Designing a minibinder against a Sulfolobaceae PqqD family protein

A phenylalanine on a loop between two strands was the landmark of this site on a PqqD family protein from Sulfolobaceae. Beside it lay a hydrophobic sheet surface, bordered by charged residues and flanked by helices.

Target sequence: MELKKRIKLKEEKFGVVVFDTETEKVFVTNNIGKEIIEKLKEGKNLNQIVDELVKEYEEDSEQIRKDVNEFIEQLKKMDLVKE

Starting binder, 94 residues: SKEIEDTLQEVRDYVDSVKDKDIKEQLESAYDIIVDIVNTRLKKHPKQDEKFIKRLINFIRVLFAPLLHIVENPPKLSLKEGYFVVDFNAMPDN

The predicted pose of the binder on its target:
Amino acid sequence: MELKKRIKLKEEKFGVVVFDTETEKVFVTNNIGKEIIEKLKEGKNLNQIVDELVKEYEEDSEQIRKDVNEFIEQLKKMDLVKE
Amino acid sequence: SKEIEDTLQEVRDYVDSVKDKDIKEQLESAYDIIVDIVNTRLKKHPKQDEKFIKRLINFIRVLFAPLLHIVENPPKLSLKEGYFVVDFNAMPDN
């Protein structure tokens, strides 16, 4: 899964701003979402992303999986990623 | 237009008033992104009637407020509260 090439991505200290010039949608996320996007760019799948975040944040793994899945589904819904 | 410039100035005035240097610098970077997006919208829409201007003004405000929240409240671990979407075409224009 990866970001579409028409997407402009601006990395910031607070996170990342993603702008799709064709749909005129802006997606903004904090540094947790920035980590997920970076892992997607590295070619990691949902399970790998969740496993890494569970180790990093010491939170309930089921809640992290649910949150990551919803975040990725939002990216797909906005047509920001391709499989 | 004067209305768009005034709206951007309102955002800039807020950013200039921020006392925390690190937050201020992040908001200055965010302001530049907002300006870039606004200029892109202006170039793409040569007919800038009253409805377009109202939509763009609402877009600026709807984008800045949650962005300010993200910058001022570093995450502790709440991914759902840590992202948002703004759709220019869904903005009110009346």

The binder's second and third helices covered the target's sheet and met that phenylalanine, Phe14. A binder strand paired with the backbone of target Val26 and Val28, while binder Leu79 reached the target's helices. All structures and binding effects here were computed, and none was measured. A script chose the binder mutations, and each variant was built on and compared with the incumbent, the best design up to that point.

1. Ser29→Tyr with Gly82→Ser left computed binding about the same. The tyrosine gave up serine's hydrogen bond to target Glu12 and only grazed that residue. Ser82 kept the backbone hydrogen bonds to target Thr29 and Asn30, so a small side chain seemed tolerable there. The starting design remained the incumbent.

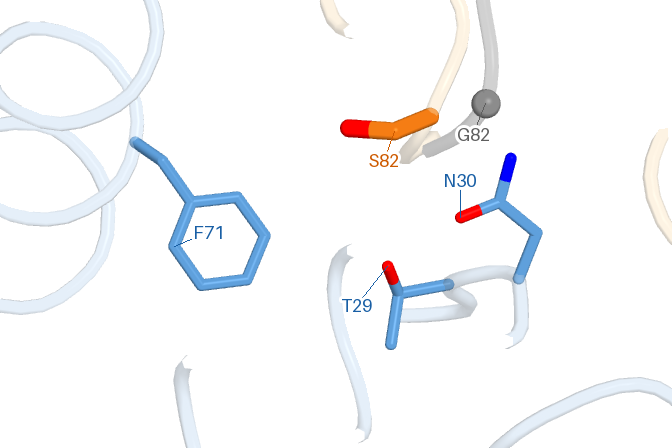
Gly82→Ser by target Thr29, Asn30 and Phe71, with the old side chain gray, the new one orange and target residues blue. In every panel, a dashed line is a polar contact in that particular model; a bond that most other predictions lack is treated as absent in the text.

2. Thr40→Met and Ser78→Ala made no real difference to the prediction and were not kept. The longer methionine settled against target Phe19, which threonine had only brushed, and position 78 stayed peripheral. Elsewhere binder Leu79 lost target Ile36, so gains and losses may have cancelled.

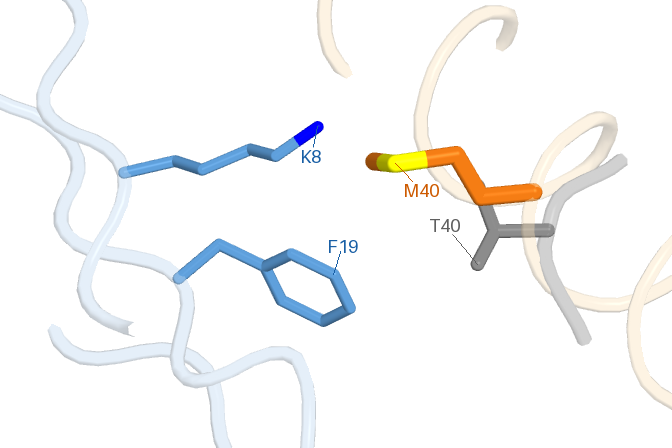
Thr40→Met with target Lys8 and Phe19.

3. Phe59→Tyr, Leu67→Ile and Phe84→Ala together came out level with the incumbent, which stayed. Tyr59 loosened its contact with target Val26, while Ile67 kept target Phe14 and added Val28. Ala84 lost the ring's contact with that valine but retained the backbone pairing, suggesting that the main chain mattered most at this strand position.

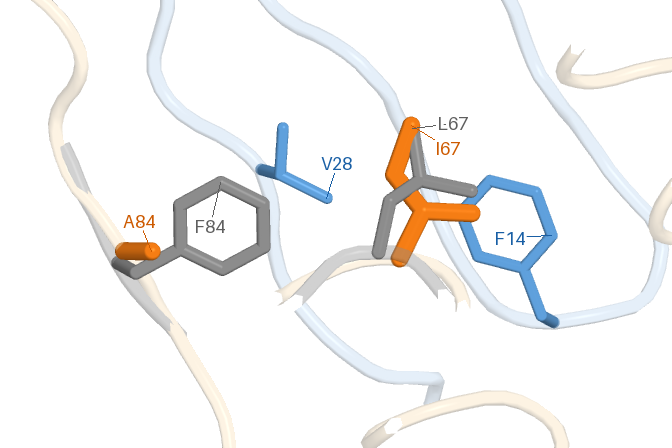
Phe84→Ala and Leu67→Ile with target Phe14 and Val28.

4. Leu77→Ile was predicted to leave binding essentially unchanged and was set aside. This loop residue still lay against target Tyr57 but no longer reached Glu59, and binder Pro75 left target Ile32. Those outlying contacts apparently contributed little.

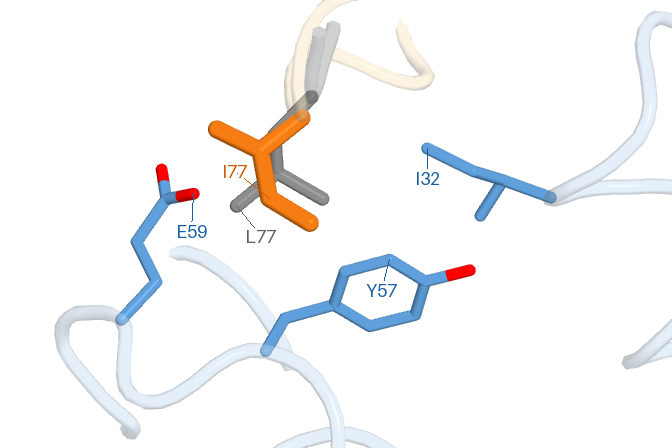
Leu77→Ile with target Ile32, Tyr57 and Glu59.

5. Gln26→Tyr with Asp87→Glu was predicted to destabilize the complex severely, and both were discarded. Gln26 had rested on target Lys13 and hydrogen-bonded to the Phe14 backbone, and Asp87 had lain against target Lys25. The variant could not be placed reliably on the target, so there were no new contacts to interpret, and neither mutation could be singled out.

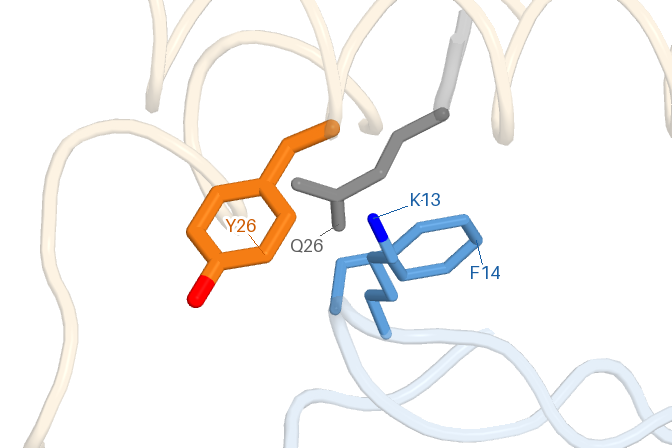
Gln26→Tyr with target Lys13 and Phe14.

6. Arg41→Ile and Phe84→His were predicted to improve binding, and this variant became the incumbent. Arginine had formed a salt bridge with target Glu24; isoleucine lay against target Phe19 instead, a natural partner for an aliphatic side chain. His84 kept the backbone bond to target Val28 without the side-chain contact. Binder His45, Leu63 and Leu67 also picked up target Glu24, Val26 and Val28, respectively. Better coverage of the hydrophobic sheet was a plausible cause, though the mutations were not tested separately.

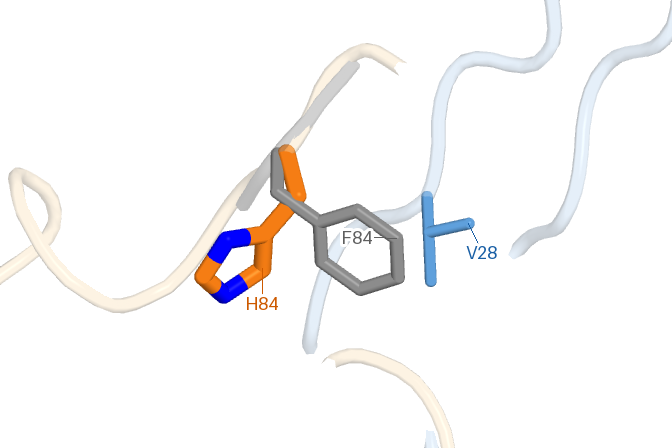
Phe84→His with target Val28.

7. With His84→Phe and Phe88→Leu, computed binding held steady, and so did the incumbent. Both positions kept their backbone bonds, to target Val28 and Glu24, respectively, while polar contacts elsewhere came and went. That phenylalanine could return at no apparent cost hinted that Ile41 had mattered more in the preceding gain.

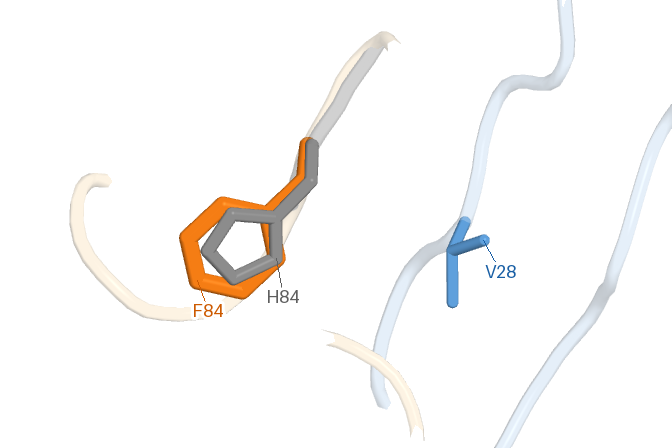
His84→Phe with target Val28.

8. Tyr83→Trp alone came out neither ahead nor behind in the prediction and was not adopted. The indole met the same target residues as the phenol: Phe27, Thr29, Phe71 and Gln74. This partly aromatic patch appeared to accept either ring.

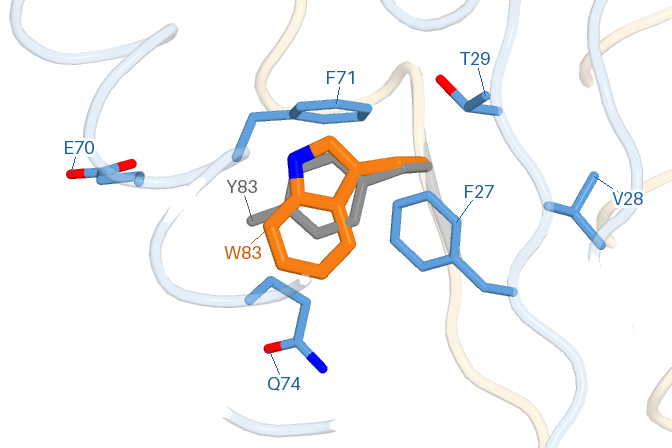
Tyr83→Trp with target Phe27, Val28, Thr29, Glu70, Phe71 and Gln74.

9. Computed binding went down with Ile37→Val and Asp87→Tyr, so both were dropped. Isoleucine had spanned target Phe19 and Val26, but valine, one carbon smaller, reached only Phe19. Binder Ile41 also shifted from Phe19 to target Glu24. Thinner hydrophobic packing could explain the loss, although Tyr87, still against target Lys25, had removed a negative charge beside that lysine.

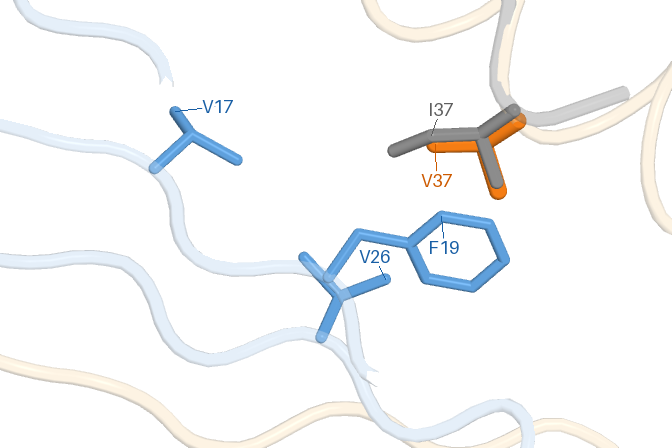
Ile37→Val with target Val17, Phe19 and Val26.

10. Phe88→Leu on its own had no appreciable predicted effect and was not retained. Leucine preserved both the backbone bond and the side-chain contact with target Glu24, so an aromatic ring seemed unnecessary at this end of the pairing.

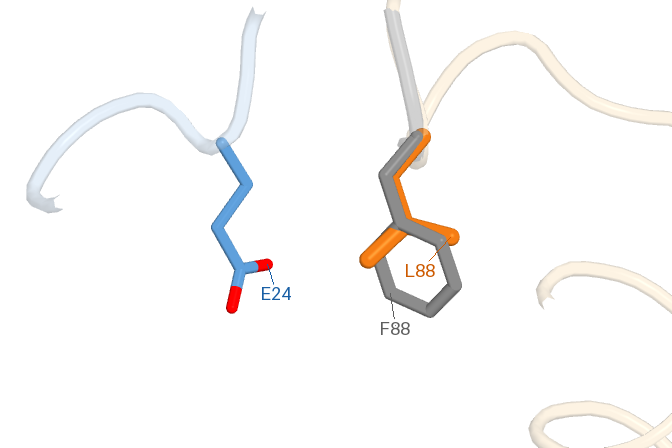
Phe88→Leu with target Glu24.

11. Gln26→Lys with Ser29→Ala came out ahead in the prediction and took over as incumbent. Lys26 lost the hydrogen bond to the target's Phe14 backbone but lay along both Lys13 and Phe14, as its long aliphatic stem allowed. Ala29, like the serine, scarcely met target Glu12, though alanine generally favors a helix. Binder Asp22 lost its salt bridge to target Lys13, and the contacts offered no clear account of the gain.

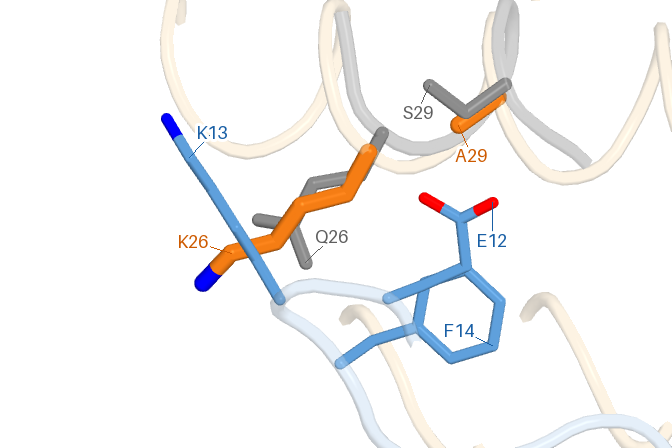
Gln26→Lys and Ser29→Ala with target Glu12, Lys13 and Phe14.

12. Ala30→Phe, Leu67→Gln and Gly82→Trp were together predicted to diminish binding and went no further. Phe30 extended from target Phe14 to Val17 and Val28, and Trp82 reached target Ile32, Ile36, Asp67 and Val68. But the polar Gln67 lost target Val28, and binder Ile70 came away from both Phe14 and Val28. The added bulk or the polar substitution may have disturbed the third helix's seating, outweighing the new contacts.

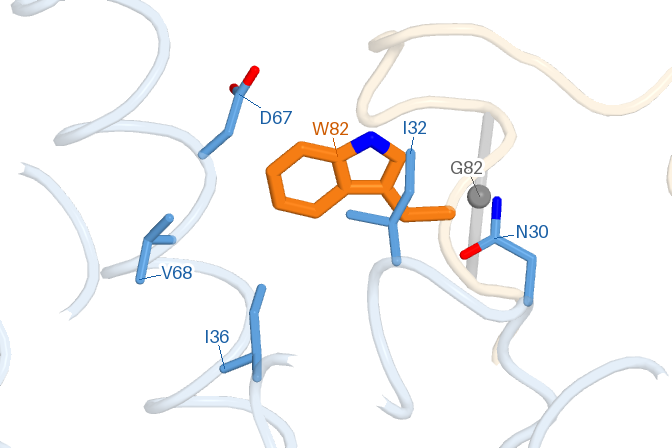
Gly82→Trp with target Asn30, Ile32, Ile36, Asp67 and Val68.

13. Pro74→Gly was predicted to stabilize the complex, giving a new incumbent. The proline had made no consistent target contact, and glycine merely skimmed target Asn30. Binder Leu79 regained target Phe71 and His84 met target Val28, while binder Lys44 lost its salt bridge. The effect was probably indirect: replacing one of two consecutive prolines may have freed the end of the third helix and let the following loop settle.

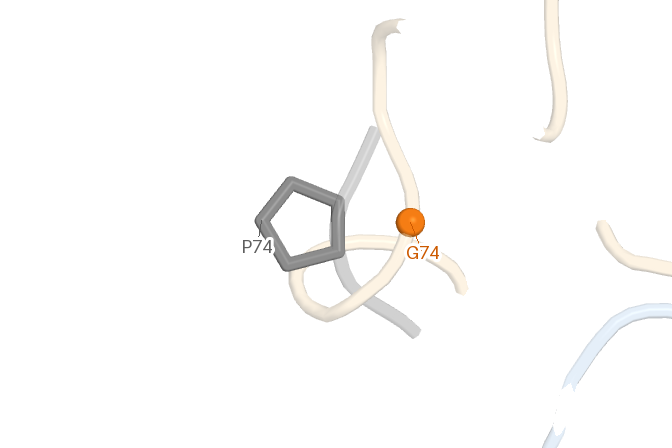
Pro74→Gly, with no target residue close enough to be drawn.

14. Val71→Arg with Asn89→Gln fell far behind in the prediction and was rejected. Gln89 kept asparagine's hydrogen bonds to target Glu24 and the Thr23 backbone. Valine had lain against target Phe14, whereas arginine only brushed Asn30, and binder Lys26 and Ala30 lost Phe14 too. The likelier cause was therefore the long, charged side chain disrupting the hydrophobic enclosure of that ring.

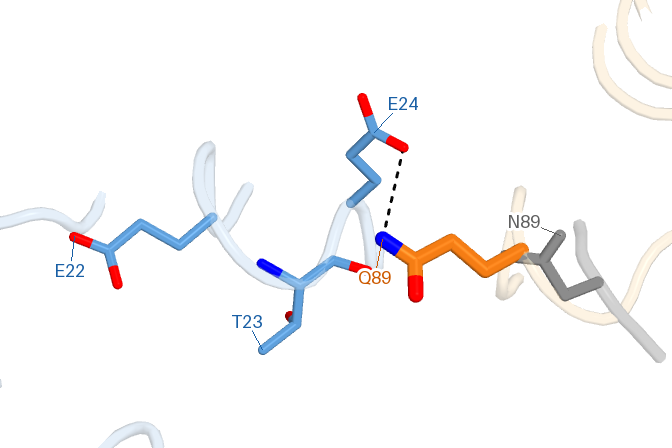
Asn89→Gln with target Glu22, Thr23 and Glu24.

15. Lys26→Gln, Ser78→Thr and Tyr83→Trp were predicted to boost binding, and all three passed into the new incumbent. Gln26 restored the hydrogen bond to the target's Phe14 backbone while touching both Lys13 and Phe14. Salt bridges returned between binder Asp22 and target Lys13, and between binder Lys44 and target Glu24. Thr78 kept its backbone bond to target Asn30, and Trp83 kept tyrosine's partners. Since tryptophan alone had been neutral earlier, the recovered polar contacts were an attractive explanation, but an unproven one.

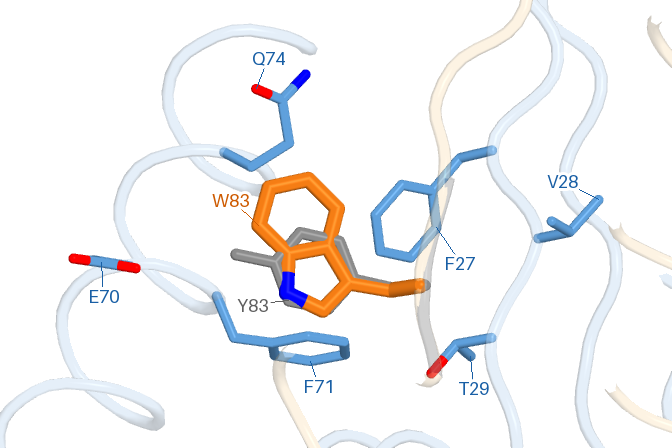
Tyr83→Trp with target Phe27, Val28, Thr29, Glu70, Phe71 and Gln74.

16. Computed binding dropped sharply with Leu63→His and Gly82→Asn, and the incumbent stood. His63 still met target Val26, but placed a polar ring on a hydrophobic surface. Asn82 added a side-chain contact with target Asn30 and a backbone bond to Thr29, while binder Thr78 lost its bond to Asn30. Either poorly satisfied histidine nitrogens or crowding in the loop could have been responsible.

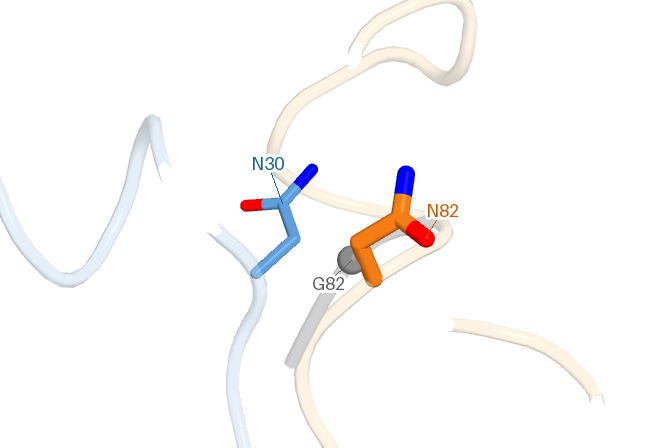
Gly82→Asn with target Asn30.

17. Ile37→Lys and Lys44→Ala were predicted to impair binding and were not carried forward. Lys37 still touched target Phe19 and Val26, but brought a charge to that nonpolar pair. Ala44 gave up the salt bridge to target Glu24 and the hydrogen bonds to the Thr21 and Glu22 backbone. Both changes looked costly, and their shares could not be separated.

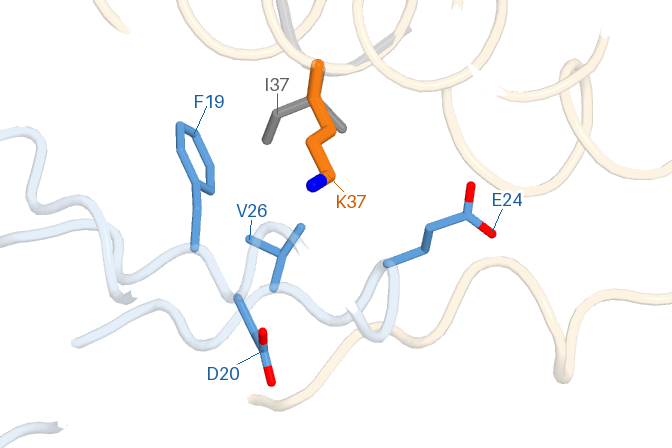
Ile37→Lys with target Phe19, Asp20, Glu24 and Val26.

18. Gln26→Glu with Ile70→Pro was predicted to diminish binding greatly, leaving the incumbent in place. Glutamate lost the contact and backbone bond with target Phe14 and hardly reached Lys13, despite their opposite charges. Ile70 had touched target Phe14, Val28, Thr29 and Asn30; proline kept only Phe14 and may also have distorted the helix. Both mutations thus weakened the arrangement around the same target loop.

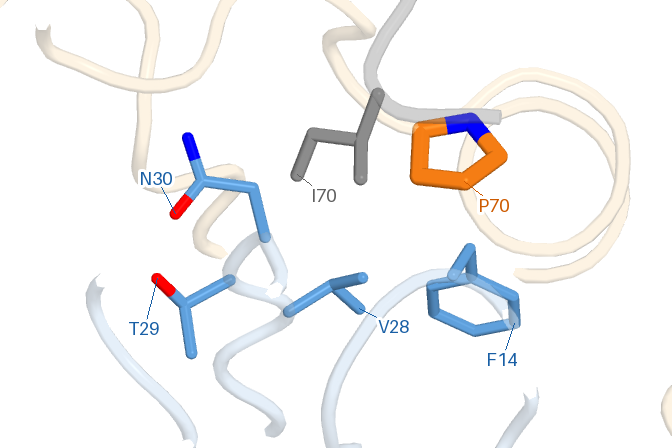
Ile70→Pro with target Phe14, Val28, Thr29 and Asn30.

19. Ala29→Ser left the predicted stability of the complex much as it was, and alanine stayed. Either residue made only glancing contact with target Glu12, suggesting that the choice mattered little in this background.

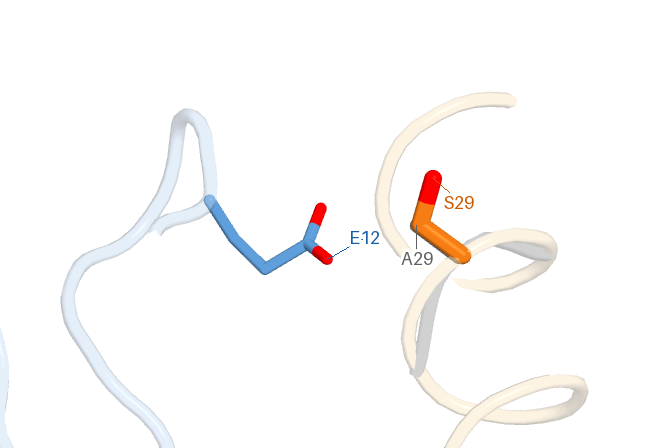
Ala29→Ser with target Glu12.

The best design overall was variant 15, which came out far ahead of the start in the prediction and had a confidently modelled interface. It carried Ser29→Ala, Arg41→Ile, Pro74→Gly, Ser78→Thr, Tyr83→Trp and Phe84→His, with position 26 back at glutamine.

Final binder: SKEIEDTLQEVRDYVDSVKDKDIKEQLEAAYDIIVDIVNTILKKHPKQDEKFIKRLINFIRVLFAPLLHIVENGPKLTLKEGWHVVDFNAMPDN

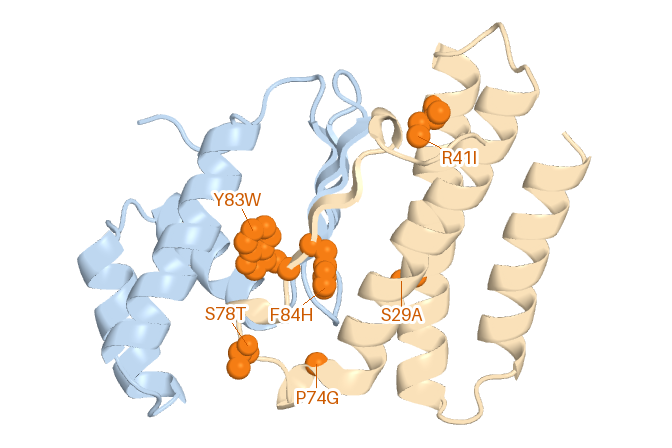
The whole final complex, with the target pale blue, the binder pale orange and side chains that differ from the start as orange spheres.

What the predictions favored was a continuous nonpolar cover over the target's loop and sheet. Binder Ala30, Leu67, Ile70 and Val71 enclosed target Phe14, with Gln26 bonding to its backbone. Binder Ile37 and Ile41 covered target Phe19, and Ile37, Phe59 and Leu63 covered Val26. At the rim, the preferred design paired binder Asp22 with target Lys13 and binder Lys44 with target Glu24.

Along the binder's strand, backbone pairing through positions 84, 86 and 88 seemed to be the essential feature, with latitude in the side chains at 84 and 88. Either tyrosine or tryptophan suited position 83, and Leu79 supplied an aliphatic contact to the target's helices. The loop before the strand fared best with glycine at 74 and a small residue at 82.

The predictions argued against charged or polar residues at binder positions 37, 63, 67 and 71, a smaller residue at 37, proline at 70, larger residues at 82, tyrosine or glutamate at 26, and replacing Asp87. These cautions all came from combined mutations, so each remained an inference.